# Fitting a minibinder to the helices of a RidA protein

A binder that lies against a helical surface has a mixed chemical problem to solve. It must cover small alanines and greasy side chains while also accommodating the polar and charged groups between them. Here that surface belongs to a RidA family protein from Rhodovibrio, and the binder is a 64-residue miniprotein. Every structure below is a computer model, and every statement about binding is a prediction drawn from the modeled interface, with nothing measured.

The target sequence, which may be one domain of the protein: MERLRDPELDTGTTPLSHAVIDDRYVFVSGLVVADTPAAATALGDVATETQAVMTALATLLGRLDLSLAHVVRVTAHLRDLAEMPAFDRAYAAFFPNGQYPARTCVEVARLVGDCRVEITATARRH

The starting binder: ETVEERAERAAEEYLEENPDIKAEPEFEEFEDKNGDIVGIFTYFPERGVLIFVDKNGKAYEIKQ

In silico complex, binder last:
Amino acid sequence: MERLRDPELDTGTTPLSHAVIDDRYVFVSGLVVADTPAAATALGDVATETQAVMTALATLLGRLDLSLAHVVRVTAHLRDLAEMPAFDRAYAAFFPNGQYPARTCVEVARLVGDCRVEITATARRH
Amino acid sequence: ETVEERAERAAEEYLEENPDIKAEPEFEEFEDKNGDIVGIFTYFPERGVLIFVDKNGKAYEIKQ
Repeated sequence: MERLRDPELDTGTTPLSHAVIDDRYVFVSGLVVADTPAAATALGDVATETQAVMTALATLLGRLDLSLAHVVRVTAHLRDLAEMPAFDRAYAAFFPNGQYPARTCVEVARLVGDCRVEITATARRH
Repeated sequence: ETVEERAERAAEEYLEENPDIKAEPEFEEFEDKNGDIVGIFTYFPERGVLIFVDKNGKAYEIKQ
């Protein structure tokens, strides 16, 4: 079992690994725009936050020779479910062949860094 | 250079590197909350590859 720290994610001293990797699965910690290089420009807009978070997810998986096609489960946390249509449009752009992972999407009271979106993903390696 | 022009250039570079691609790439404008275009996705279905170009002209290759 391996633990990954992604050099492009800044989570400071928060007690997490950016991913935990076993023989079959990759468990990716919750991604918010505030931890990505896009924090200064994308924060506060559900569409740009989603784009930044999904790009960070794809980049992290790419370090393991995986892609978004390997993602089997997504949990999406939104600050406001009224924004789900905008979230869905930005999210769907990353699956142009329409092959979506299983997904749960819920409204939450707060997210780290006053973000509007957090995404947690599980990928299957094989 | 506009984001549109940069996205076209990125797509052309990818096609030059992948000359056996026959299907036309699929372009999609990406909008912020105000409806302003802040990036462009280009999808190459034969490779399962997206290229995202942001408003600063930075290109990200994203495997699908």

The binder presents four strands to the target. F30, F41 and F52 lie against a helical face that includes the target's Q51, A90, A93 and F94, while the binder's tail runs past target residues S67, L68 and P96. Each candidate makes one mutation in the current lead, the best design so far, and is compared with it.

## Across the face of the sheet

What happens with L50M, on the third strand, where the binder's leucine rests against the target's F94 and P96? Predicted binding is about the same, so the starting design remains the current lead. Methionine keeps F94 and trades P96 for A93, while the binder's F30 shifts from A47, T48 and Q51 toward R89 and A93. One flexible hydrophobic side chain seems to do this job about as well as the branched one.

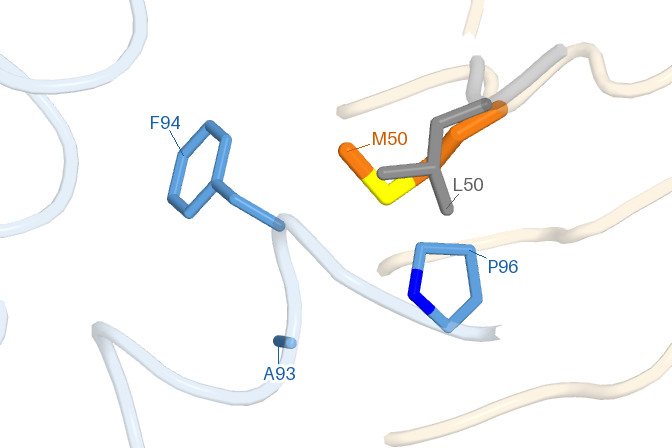
L50M beside target residues A93, F94 and P96, with the old side chain in gray, the new one in orange and the target in blue. In every panel, a dashed line is a polar contact in that particular model; some don't hold up in repeat predictions, and the text doesn't count them.

How does Y60R fare on the fourth strand, where tyrosine leans on the target's T55? It is expected to enhance affinity, and it becomes the current lead. Arginine still lies against T55. Elsewhere, the binder's E28 gains a salt bridge to target R89, and F30 moves toward R89 and A93. A long chain with a polar tip may suit this threonine-bearing surface better than a ring, though the direct contact alone does not explain the gain.

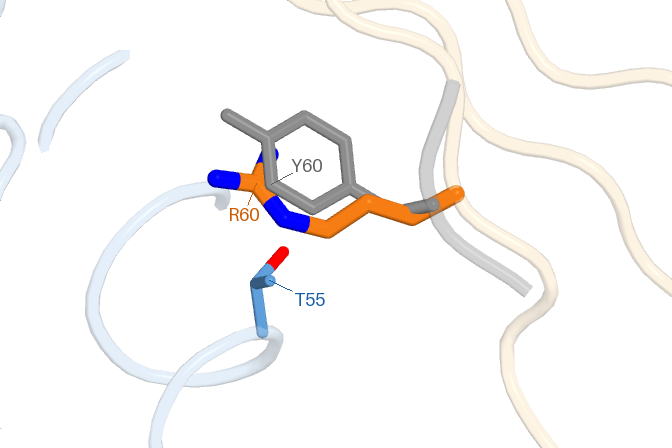
Y60R next to the target's T55.

On the first strand, F30 now covers the target's R89, A90 and A93, so what does F30Y do? Predicted binding is far weaker, and the model cannot place the binder with confidence. That leaves no reliable contacts to read. Tyrosine differs only by a hydroxyl, which may lack either room or a hydrogen-bond partner against this close-fitting stretch of helix.

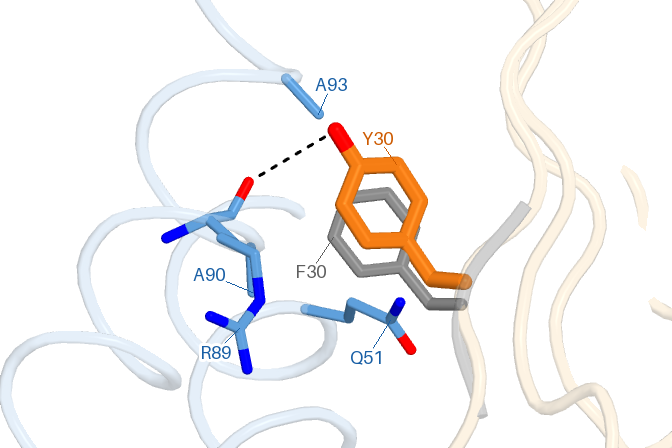
F30Y with target residues Q51, R89, A90 and A93.

## The tail and the central strand

The binder ends in Q64, which touches the target's P96 and has a backbone hydrogen bond with S67. What comes of Q64Y? Predicted binding is stronger, and the mutation joins Y60R in the current lead. Tyrosine gives up the S67 bond but lies against both P96 and N97. Aromatic rings often stack well on proline, which is a plausible source of the gain. Other binder residues adjust too: Y43 hydrogen bonds to the backbone of A93, R60 hydrogen bonds to T59, and I62 reaches T55.

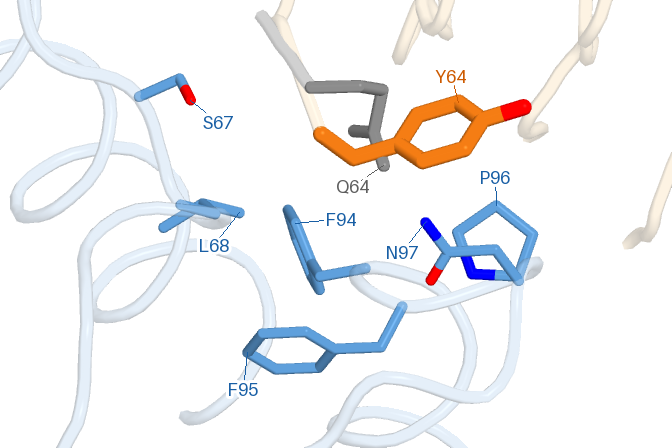
Q64Y near the target's S67, L68, F94, P96 and N97.

What about F41Y, on the second strand, where phenylalanine sits against the target's Q51, A93 and F94? This candidate is expected to reduce affinity sharply. The ring keeps A93 and F94, and the tyrosine even makes a hydrogen bond to Q51, but the binder's E28 and E29 both lose their links to target R89. The position probably wants a wholly nonpolar ring of just this size, and a new hydrogen bond need not repay the cost of fitting a hydroxyl in.

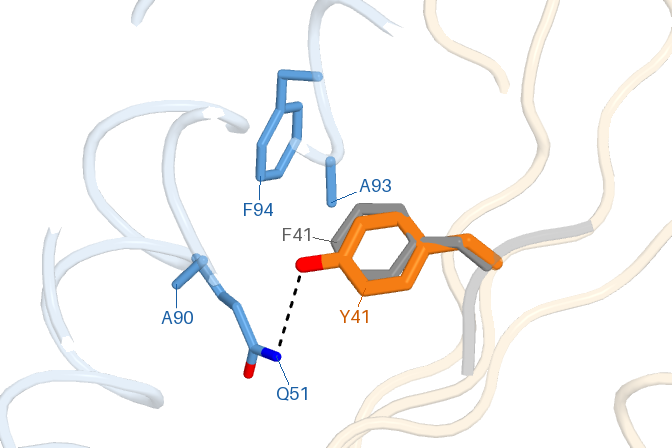
F41Y among target residues Q51, A90, A93 and F94.

## The loops facing D45 and T41

The binder's loop residue D32 only grazes the target's D45. Does D32E make a difference? Predicted binding hardly moves, and the current lead keeps its aspartate. The longer glutamate brings its negative charge close to D45. The links from E28 and E29 to target R89 disappear, while F30 swings back toward A47, T48 and Q51. The first strand appears to have alternative resting places of similar merit.

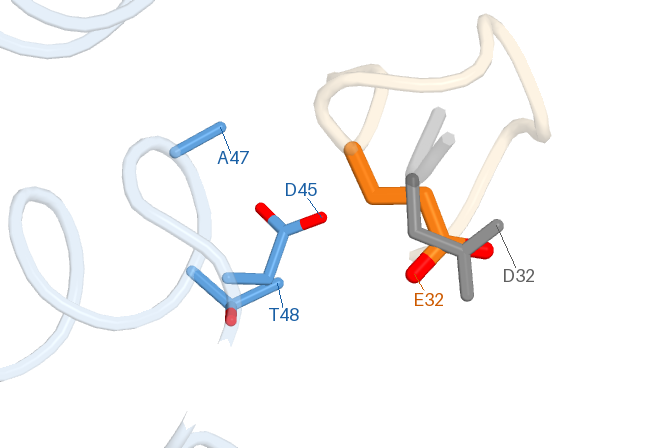
D32E alongside the target's D45, A47 and T48.

Next door, K33 makes only glancing contact with the target's G44 and D45, so how does the charge reversal K33E play out? Expected affinity is essentially unchanged, and the lysine stays. Glutamate settles against D45 and V46, with backbone-mediated hydrogen bonds to both, but it also approaches the like charges of D45 and E83. The first strand shifts as it does with D32E. The added bonds and the repulsion may roughly cancel.

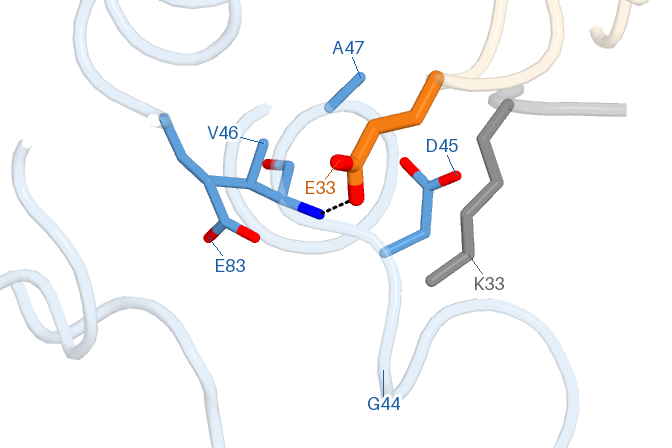
K33E with target residues G44, D45, V46, A47 and E83.

In another binder loop, N56 touches the target's T41 and hydrogen bonds to it. What follows from N56Q? The prediction shows no real change in binding, and the mutation is not kept. Glutamine makes the same contact and the same bond, which suggests that this loop has enough freedom to absorb an extra methylene.

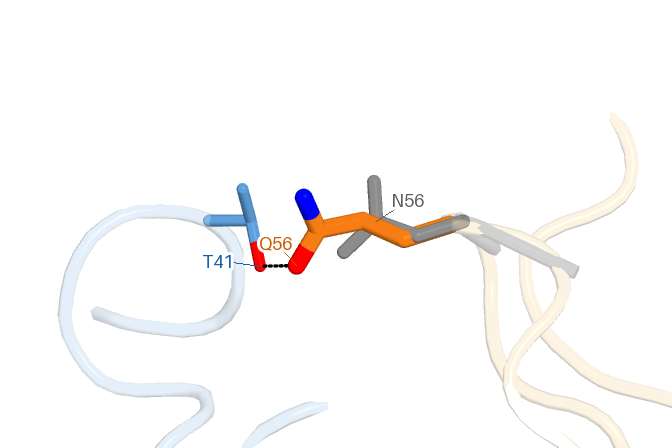
N56Q beside the target's T41.

## Positions 41 and 32

How does the binder respond to F41E, which puts an acid in place of the ring lying on the target's Q51, A93 and F94? Predicted binding becomes much weaker, with no trustworthy bound arrangement. Glutamate removes the aromatic surface and would have to shed water to sit against alanine and phenylalanine. As with tyrosine, a polar group seems unwelcome here.

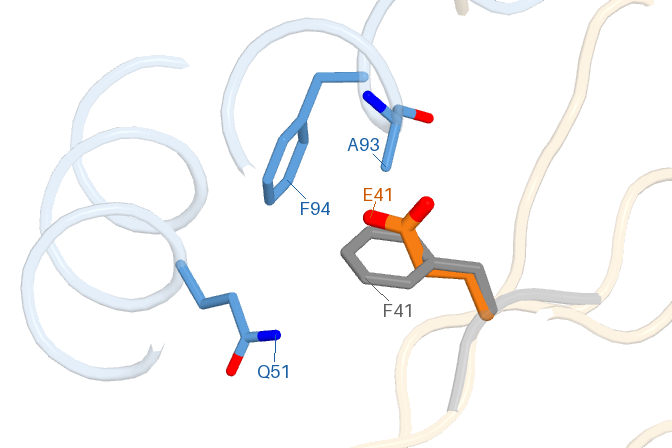
F41E laid onto the earlier design's pose, with target residues Q51, A93 and F94.

And D32I, which swaps the aspartate at the fringe of target D45 for a hydrophobic side chain? It is expected to reduce affinity. Isoleucine does rest against D45, and the first strand again leaves R89 for A47, T48 and Q51. That shift also occurs with D32E at no clear cost, so it is unlikely to be the whole reason. More plausibly, this loop position prefers a polar residue, since isoleucine offers a neighboring carboxylate nothing in exchange for displaced water.

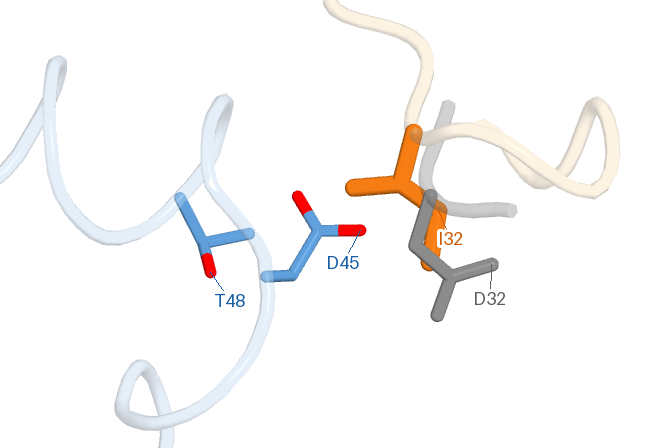
D32I near the target's D45 and T48.

## Contacts with T41, A93 and R89

Does N56D, which gives a charge to the binder's hydrogen-bond partner for target T41, alter the picture? Predicted binding stays level, and the current lead retains asparagine. Aspartate keeps both the contact and the bond. A threonine hydroxyl can pair with an amide or a carboxylate, which probably explains why N, Q and D all serve.

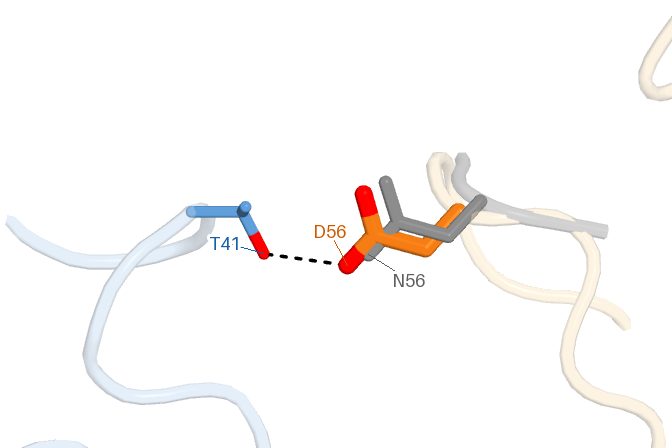
N56D next to the target's T41.

On the second strand, Y43 lies over the target's A93 and P96 and hydrogen bonds to the backbone of A93. What is the effect of Y43V? Binding is predicted to be weaker. Valine still touches P96, and the binder's L50 now does too, but the contact and the bond with A93 are gone. The tyrosine's reach and hydroxyl both seem useful, although this mutation cannot separate their contributions.

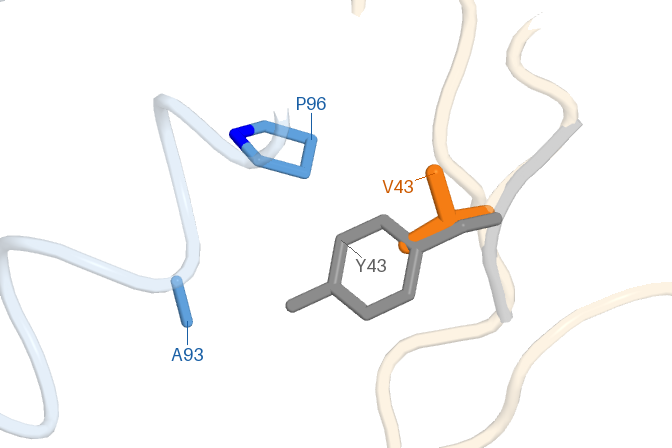
Y43V with target residues A93 and P96.

The binder's E28, on the first strand, forms a salt bridge with target R89. Where does E28Y leave things? Expected affinity falls steeply, and the model finds no dependable way to dock the binder. Tyrosine removes the negative charge and adds bulk beside the arginine, and either change could be responsible.

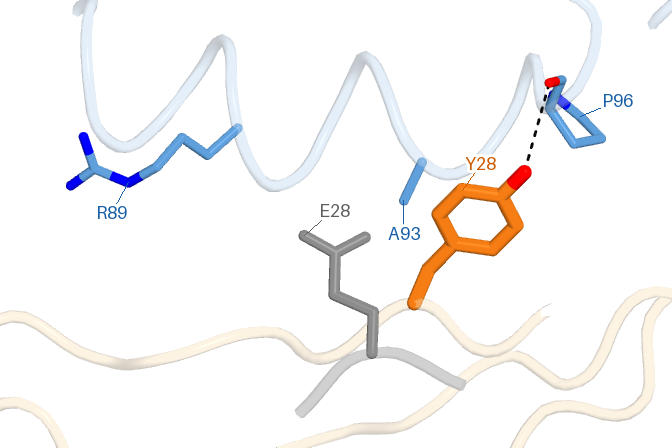
E28Y near the target's R89, A93 and P96.

What if the same partner of R89 becomes a smaller, branched residue, as in E28I? Predicted binding is again far weaker, and the binder's position is again uncertain. Two differently shaped, uncharged replacements point to a need for the acid. The salt bridge cannot be the full explanation, however, because D32E and K33E lose it without a clear penalty. Keeping a negative charge near R89 may matter even when the pair is not in direct contact.

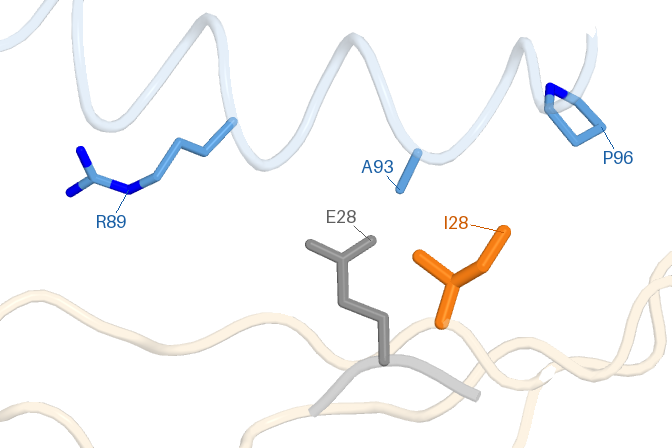
E28I with target residues R89, A93 and P96.

## Around Q51 and L68

What does F41A do, cutting the ring that meets the target's Q51, A93 and F94 back to a methyl group? A large loss of affinity is expected. Alanine makes no consistent contact with the target. The binder's F52 reaches F94 and F30 reaches Q51, but they apparently cannot fill the gap. Together with the tyrosine and glutamate results, this suggests that position 41 needs both bulk and a nonpolar surface.

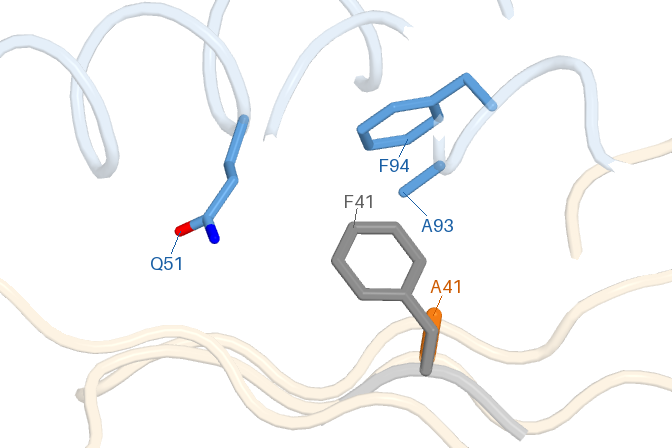
F41A facing the target's Q51, A93 and F94.

On the fourth strand, K63 pairs with the target's L68 through a backbone-to-backbone hydrogen bond. How does K63H compare? The two designs are about equal in predicted binding, so lysine remains. Histidine preserves the bond to L68. Because the main chain makes this contact, the identity of the side chain probably matters little.

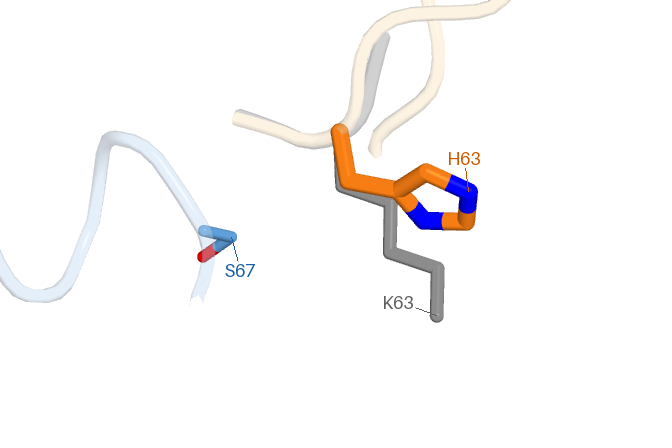
K63H beside the target's S67.

G39, on the second strand, scarcely reaches the target's Q51. What does G39S bring? Predicted binding is stronger, and this candidate becomes the current lead. Serine forms a hydrogen bond with Q51, although the binder's V38 loses contact with T48 and its K55 loses a bond to the backbone of T41. The small hydroxyl likely uses space that glycine leaves empty, giving Q51 a partner while F41 stays in place. Serine also generally suits a strand better than glycine does.

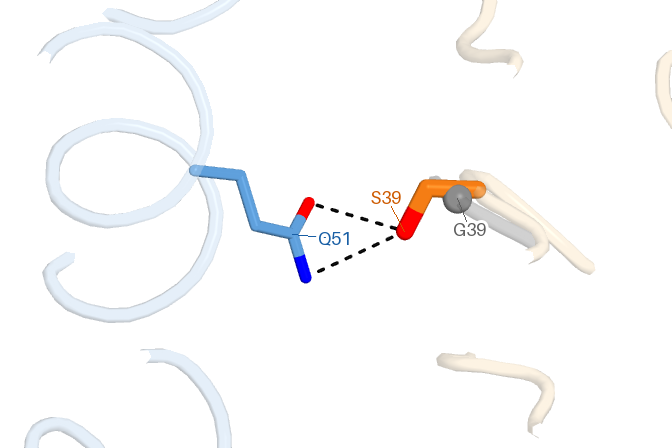
G39S next to the target's Q51.

## What this target wants

The best design overall carries G39S, Y60R and Q64Y. Its modeled interface is confident, and its predicted binding is far stronger than that of the starting binder.

Its sequence: ETVEERAERAAEEYLEENPDIKAEPEFEEFEDKNGDIVSIFTYFPERGVLIFVDKNGKAREIKY

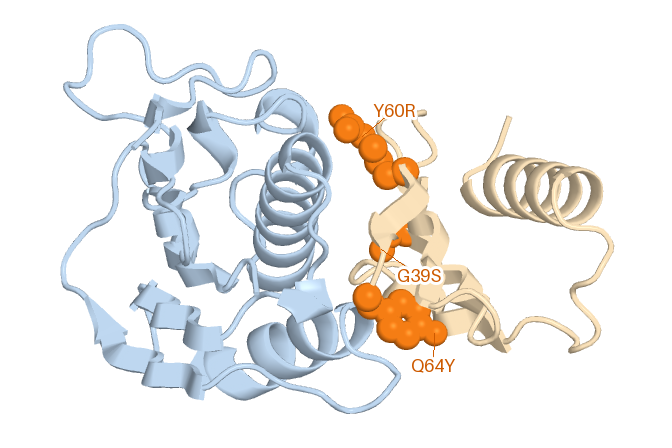
The whole final complex, with the target in pale blue, the binder in pale orange and the side chains that differ from the start as orange spheres.

The predictions favor a nonpolar center built on two binder phenylalanines, with F30 over the target's R89, A90 and A93, and F41 over Q51, A93 and F94. The binder's L50, F52 and I62 complete that surface, and methionine is an acceptable alternative at 50. Toward the target's P96, the models prefer tyrosines at binder positions 43 and 64.

Around this center, they favor well-placed polar groups on the binder: an acid at 28 facing target R89, a serine at 39 for Q51, and an arginine at 60, which in the final model lies on T55, hydrogen bonds to T59 and forms a salt bridge with E8. Backbone bonds from binder position 29 to R89 and from 63 to L68 hold the edges. Positions 33, 56 and 63 tolerate the polar substitutions tried.

The predictions argue against adding a hydroxyl to either central phenylalanine, shrinking or charging position 41, trimming Y43 to valine, or placing a hydrophobic residue at 28 or 32.